Researcher: The site on this bacterial EthD domain-containing protein is largely helical, and mixes nonpolar side chains and glycines with lysines and a glutamine. How does a nanobody cover the greasy parts while accommodating the polar groups between them?

The target sequence is: MATLVALYKHPADPKAFDDYYTSTHAPLAKTLEGLRNYEISTGPVATPAGDSPYRLAAMLDFDSLDALKAALGSPHGQKVVGDLANFAQAGVDLLMFDTKPA

The starting nanobody is: EVQLVESGGGLVKPGGSLRLSCAASGFTLEDFITAWFRQAPGKEREFVSKIDFDGNTNYADSVKGRFTISRDNAKNSLYLQMNSLRAEDTAVYYCARLSFLPQLFGNIWGQGTLVTVSS

Predicted complex (target, then binder):
């Protein structure tokens, strides 16, 4: 198993960010080839000390790191990654890793 | 196999025109951002023009108003119409497929076609 984590920084216009993510970006990402599970945070993304620099955390699961990379490198995956420029101007951290049961 | 093959380069007088072509194979050209770059002798490769998924175009300041990028989706081909050519436009011109996250996925380059602007 492998996971892509997307950590979106606080945008200049949080309502515009949320609306675009829900109406446009998430529907595109849902159709990534090989996607097994797709979850997003609800409410504030917090730390034990309170606030975090992030508006939204997304977690997308694939069969392997190779499958994740193949999905992002495909024509559709490139459109999904390129779509970040339309709403995530404040930045996003993308993390990818293999997973196993602990 | 993904390939880009440029053609249409040659010798042209200052003030003349030339049209470059780039045939793409192994992928659908309109699914990616595609571009023209050029490299003059002894210089680094520099951006000339690009066209995105939606057909939006961008140009380097040095070529605005003189060069036009276009795409023929039926022929899977990218073009560069070059007008009002100057000696400083002399370079090898490269067709490219650009990727988001290029450190992970890389860009694809053609072999290049030589354009010489000279009396």
């Amino acid at each position: 198993m492998a996971t892509l984590v997307a950590l979106y920084k606080h945008p200049a216009d949080p309502k515009a960010f949320d609306d675009y993510y829900t109406s446009t970006h998430a529907p595109l990402a849902k159709t990534l080839e090989g996607l097994r599970n797709y979850e997003i945070s609800t409410g504030p993304v917090a730390t034990p000390a309170g606030d975090s620099p992030y508006r939204l955390a997304a977690m997308l699961d694939f069969d392997s790191l190779d499958a994740l990379k193949a999905a992002l490198g495909s024509p559709h995956g490139q459109k999904v990654v390129g779509d970040l420029a339309n709403f995530a101007q404040a930045g996003v951290d993308l993390l990818m890793f293999d997973t196993k049961p602990a | 196999e993904v390939q880009l093959v440029e053609s249409g380069g040659g010798l042209v007088k200052p003030g003349g025109s030339l049209r470059l072509s780039c045939a793409a194979s192994g992928f659908t050209l309109e699914d990616f951002i595609t571009a023209w770059f050029r490299q003059a002798p002894g210089k680094e490769r520099e951006f000339v023009s690009k066209i995105d998924f939606d057909g939006n175009t961008n140009y380097a300041d040095s070529v605005k108003g003189r060069f036009t990028i276009s795409r023929d989706n039926a022929k899977n081909s990218l073009y560069l119409q070059m007008n009002s050519l100057r000696a400083e436009d002399t370079a090898v011109y490269y067709c490219a497929r650009l990727s988001f996250l290029p450190q992970l996925f890389g860009n694809i380059w053609g072999q290049g076609t030589l354009v010489t602007v000279s009396s």

Modeller: Every structure and ranking here is computed, and none has been checked by experiment. Numbering is sequential along each chain, with no antibody scheme. In the nanobody's CDR1, D31 lies against target P75, and F32 against target P75 and Q78. In CDR2, F53 meets target K79. In CDR3, F100 makes a backbone hydrogen bond to target Q78 and rests on Q78, V81 and G82. Further along that loop, L101 touches target V81, L104 meets target K69 and M96, and F105 covers target L72 and G73. Each round makes one substitution in the template, the best nanobody so far.

Researcher: What does D31N do?

Modeller: Predicted affinity is far lower. The aspartate sits against target P75, whereas the asparagine variant cannot be placed reliably on the target. The two side chains are similar in size, so the lost negative charge may matter.

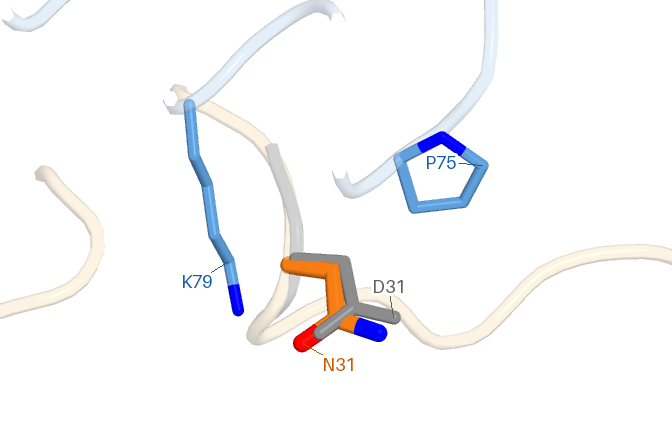
D31N laid onto the template's pose near target P75 and K79, with the old side chain gray, the new one orange and target residues blue. In every panel, a dashed line is a polar contact in that particular model; the description keeps to bonds found in a majority of the models.

Researcher: And S99N, in CDR3?

Modeller: It ranks far worse. Serine only grazes target Q78, and with asparagine no dependable binding pose emerges. A larger polar group may be hard to accommodate without suitable hydrogen-bond partners.

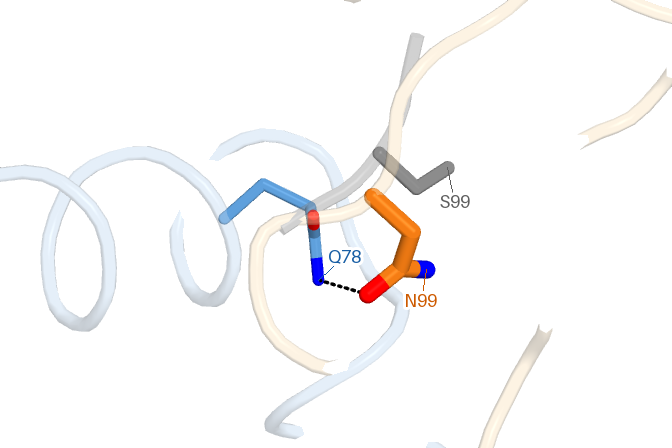
S99N beside target Q78.

Researcher: How does D31I fare?

Modeller: This also ranks far below the template. Isoleucine could in principle lie against target P75 as aspartate does, but the model finds no convincing complex. Nonpolar surface apparently cannot replace the acid.

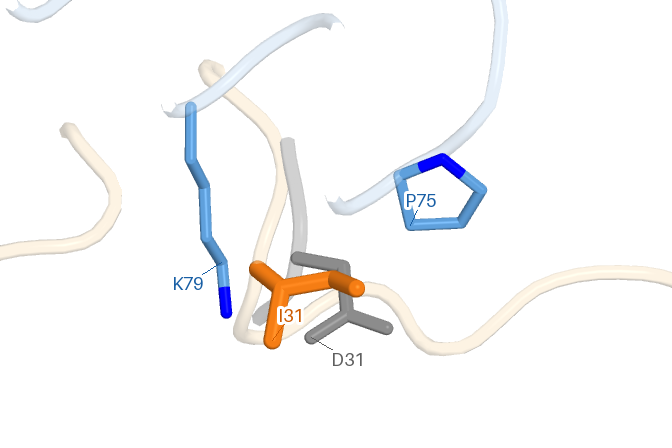
D31I laid onto the template's pose, with target P75 and K79.

Researcher: What about F32I, next door?

Modeller: Predicted affinity falls sharply. Phenylalanine spans target P75 and Q78, while isoleucine leaves the nanobody's placement uncertain. A shorter, branched side chain probably cannot cover that stretch of helix as a flat ring does.

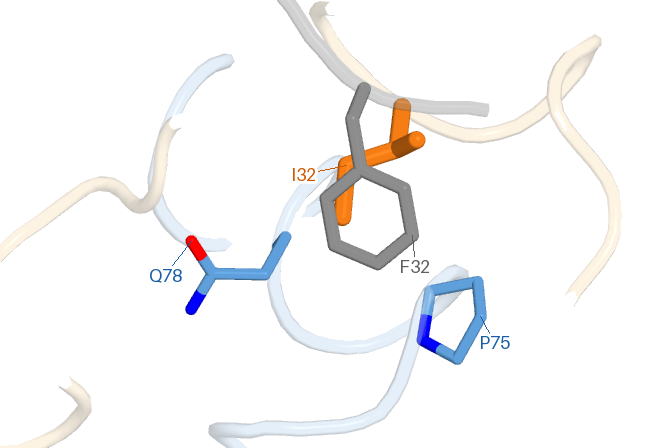
F32I with target P75 and Q78.

Researcher: What happens with F105S?

Modeller: The variant ranks much worse. The ring covers target L72 and G73, and the serine version has no trustworthy pose. Glycine leaves helix backbone open for a large side chain to lie on, and serine is probably too small and polar for that job.

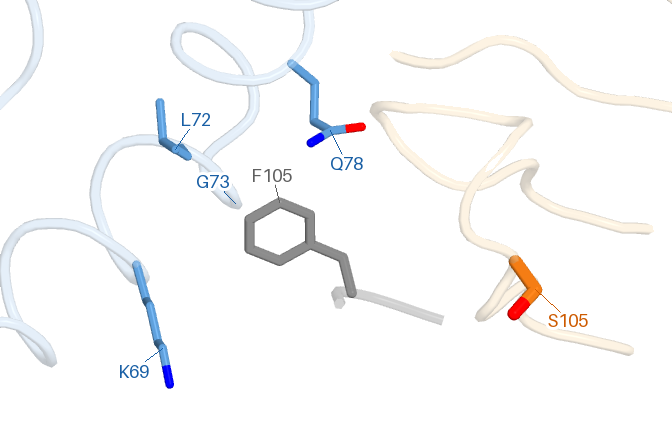
F105S laid onto the template's pose, with target K69, L72, G73 and Q78.

Researcher: How does F53W compare?

Modeller: It ranks better and becomes the template. Tryptophan rests on target K79 as phenylalanine does, although binder F32 loses its contact with target Q78 in this model. The broader, electron-rich indole may better suit lysine's hydrocarbon stem and positive tip.

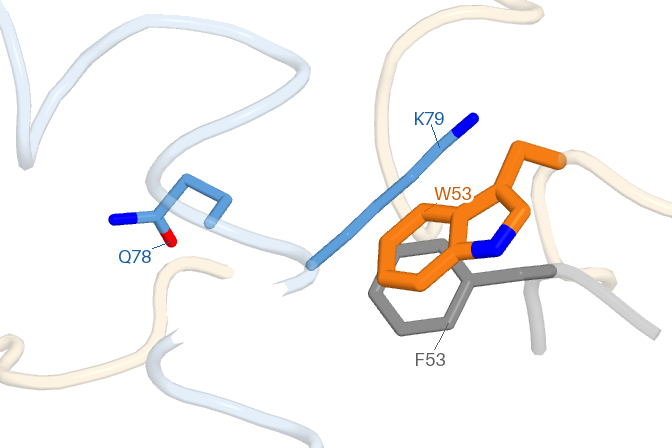
F53W with target Q78 and K79.

Researcher: With W53 in place, what does D31E give?

Modeller: Predicted affinity is higher, so E31 is carried forward. Both acids touch target P75. Glutamate keeps the charge and reaches one methylene further, which might ease the fit, but the unchanged contact does not explain the gain.

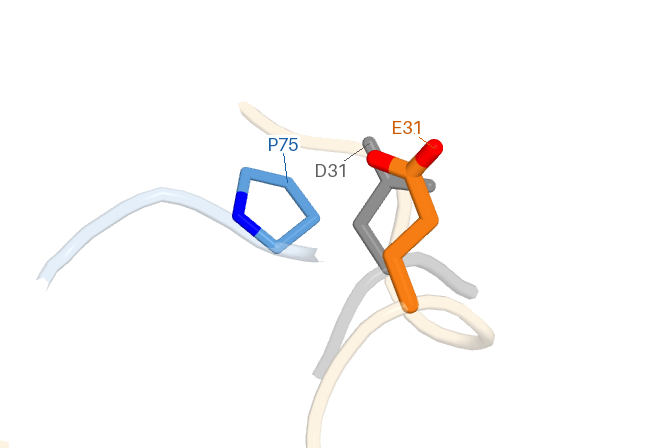
D31E beside target P75.

Researcher: And S99V?

Modeller: That ranks better, and V99 joins the template. Where serine only brushes target Q78, valine sits firmly against it. Given the result with asparagine, the benefit seems to come from compact, nonpolar bulk more than from size alone.

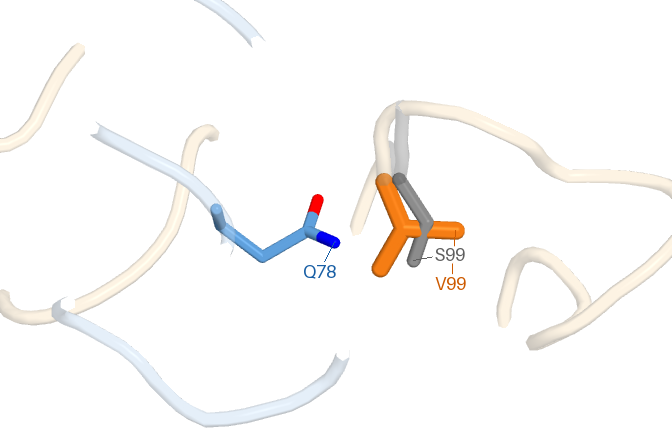
S99V beside target Q78.

Researcher: What comes of F32Y?

Modeller: The ranking is essentially unchanged, so F32 stays. In the current template phenylalanine again reaches both target P75 and Q78, while tyrosine keeps only P75. Retaining a ring appears sufficient, and the hydroxyl brings no evident benefit.

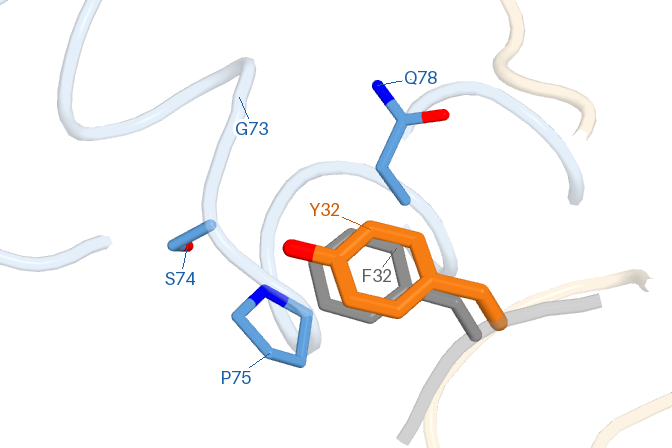
F32Y with target G73, S74, P75 and Q78.

Researcher: What about the same substitution in CDR3, F100Y?

Modeller: It ranks level with the template, which keeps F100. Tyrosine preserves the backbone hydrogen bond to target Q78 and the contacts with Q78, V81 and G82. The shared ring presumably does the packing either way.

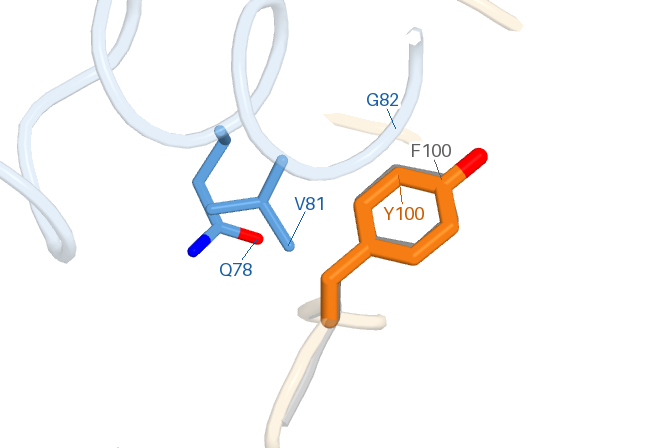
F100Y with target Q78, V81 and G82.

Researcher: How does the W53E round go?

Modeller: Predicted affinity is much lower. Tryptophan leans on target K79, but glutamate holds no stable contact with the target. An acid near a lysine might be expected to form a salt bridge, yet exposed charges are well solvated by water, and an aromatic face seems more useful here.

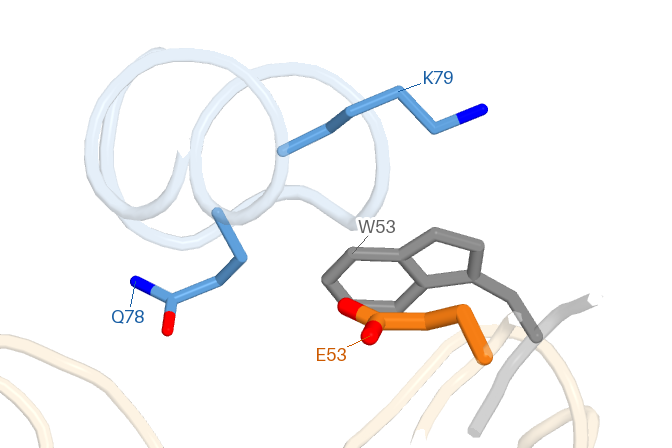
W53E with target Q78 and K79.

Researcher: And F100V?

Modeller: It ranks far worse. The backbone hydrogen bond to target Q78 survives, as does packing against Q78 and V81, but valine does not reach target G82. Since phenylalanine and tyrosine both do, covering that glycine with a ring looks important.

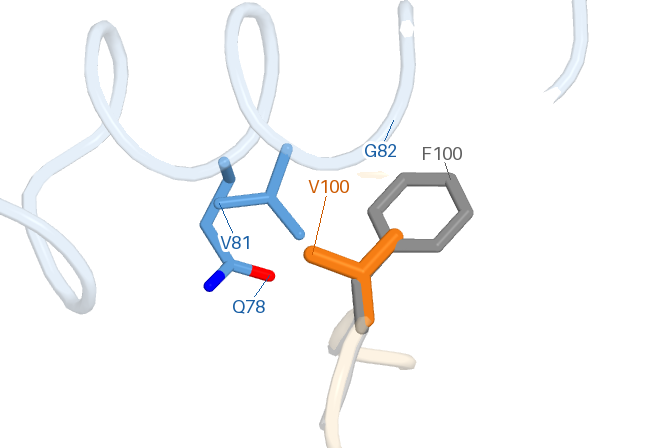
F100V with target Q78, V81 and G82.

Researcher: Where does W53P land?

Modeller: It ranks worse, so W53 stays. Proline gives up the contact with target K79 and makes no lasting one in its place. As with glutamate, the missing aromatic surface is a likely cause, though the contacts do not say why proline costs less.

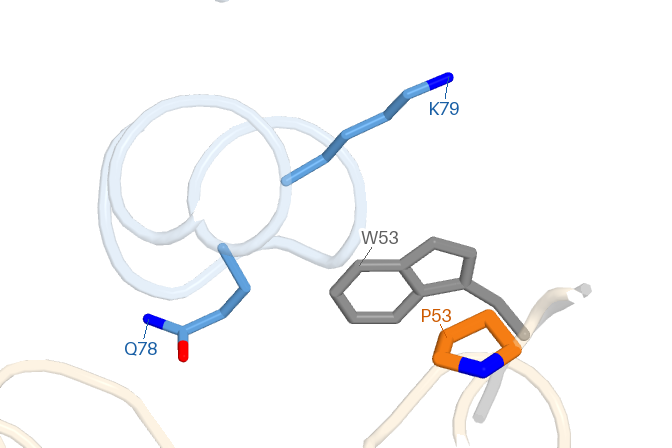
W53P with target Q78 and K79.

Researcher: What if E31D restores the starting residue?

Modeller: Predicted affinity is about the same, and the template keeps E31. Either acid lies against target P75. Glutamate's earlier advantage does not show now that V99 is present, so the evidence for a preferred length is weak.

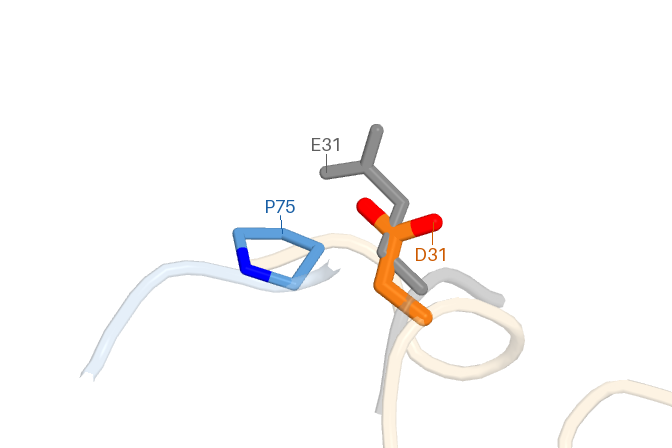
E31D beside target P75.

Researcher: What does E30S do, also in CDR1?

Modeller: The ranking holds steady, and E30 is retained. Neither glutamate nor serine engages the target consistently from this position. That probably explains why this acid is dispensable, and it suggests the preference at position 31 is local.

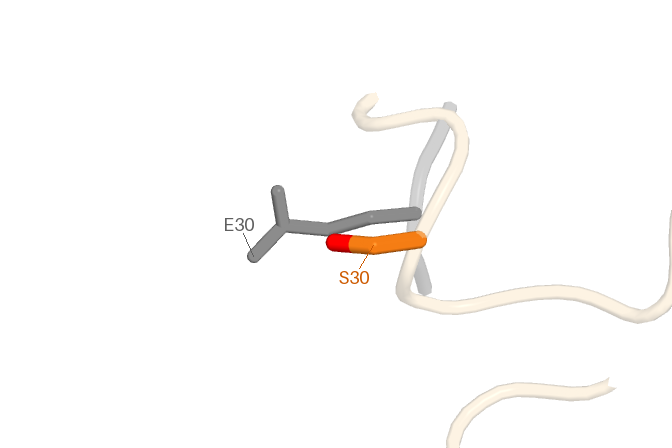
E30S, with no target residue near enough to be drawn.

Researcher: And E31R?

Modeller: Predicted affinity drops steeply. Glutamate contacts target P75, whereas the arginine variant has no well-defined pose. Repulsion from nearby target K79 is one possibility, although no salt bridge from the acid is evident. Together with asparagine and isoleucine, this points to a need for negative charge.

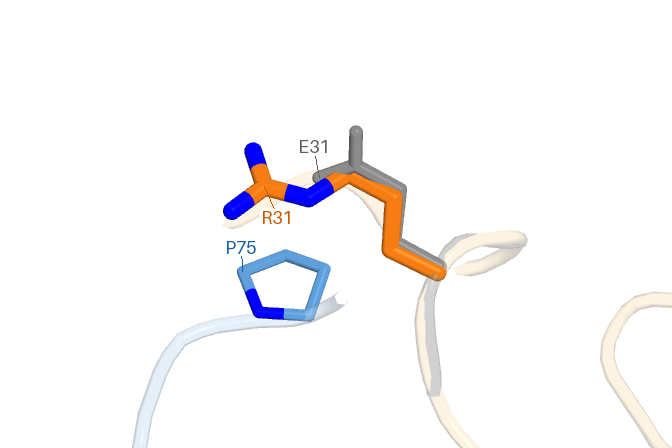
E31R laid onto the template's pose, with target P75.

Researcher: How does F32W compare?

Modeller: It ranks better, and W32 enters the template. Tryptophan contacts target P75 and Q78 just as phenylalanine does, and its larger face may cover them more fully. That reading fits tyrosine being tolerated and isoleucine faring badly.

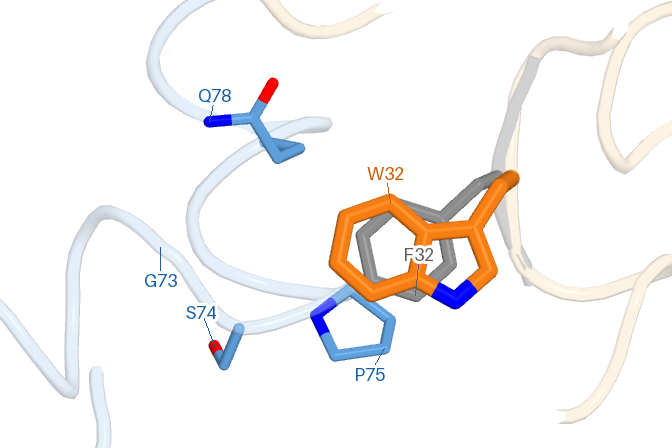
F32W with target G73, S74, P75 and Q78.

Researcher: What about F105Q?

Modeller: It ranks far worse, so F105 stays. In this template the ring lies across target K69, L72 and G73, and with glutamine the complex cannot be modelled with confidence. Glutamine is longer than serine yet also ranks poorly, suggesting that this patch needs a broad nonpolar surface.

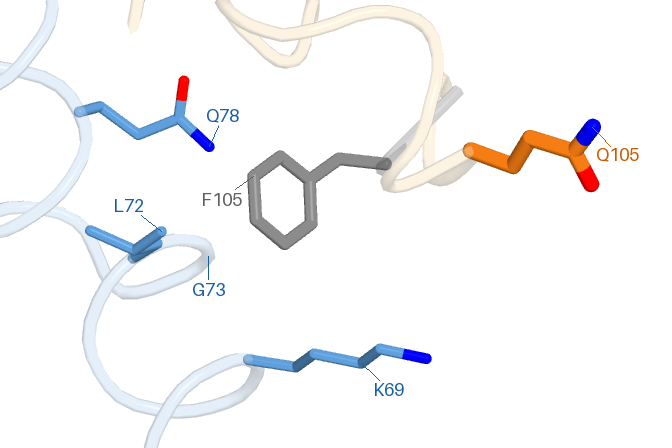
F105Q with target K69, L72, G73 and Q78.

Researcher: Which design ranks highest overall?

Modeller: The one carrying D31E/F32W/F53W/S99V. It ranks far better than the start, and its interface is predicted with confidence.

Its sequence is: EVQLVESGGGLVKPGGSLRLSCAASGFTLEEWITAWFRQAPGKEREFVSKIDWDGNTNYADSVKGRFTISRDNAKNSLYLQMNSLRAEDTAVYYCARLVFLPQLFGNIWGQGTLVTVSS

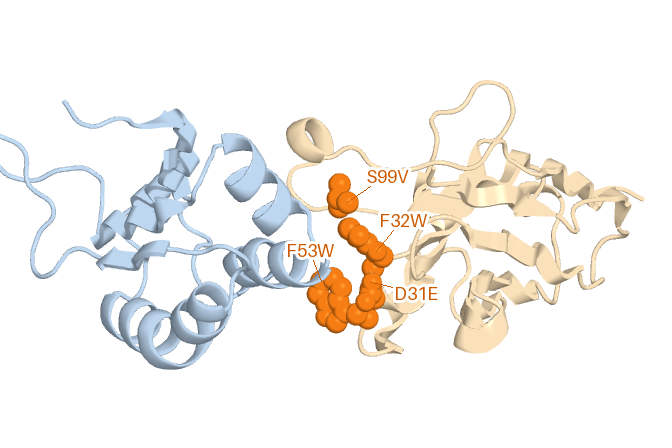
The whole final complex, with the target pale blue, the nanobody pale orange and the side chains of D31E/F32W/F53W/S99V as orange spheres.

Researcher: So what does this target want from a binder?

Modeller: The predictions favor aromatic faces laid along its helical surface. Tryptophan ranks best of the residues tried at binder position 32, over target P75 and Q78, and at 53, against target K79. Position 100 takes phenylalanine or tyrosine, reaching across target V81 to G82 while its backbone hydrogen bond to Q78 is kept. Position 105 favors phenylalanine over target K69, L72 and G73.

Around those rings, the models prefer valine at binder position 99, against target Q78, and either acid at 31, beside target P75. In the final complex, binder L101 meets target V81 and L94, and binder L104 meets target K69 and M96, but neither leucine is varied, so their preferences remain open. Position 30 tolerates serine.

The predictions argue against replacing any of these rings with a smaller aliphatic or a polar non-aromatic side chain, placing asparagine at 99, or removing or reversing the charge at 31. Even at position 53, facing the target's lysine, they favor a ring over an opposite charge.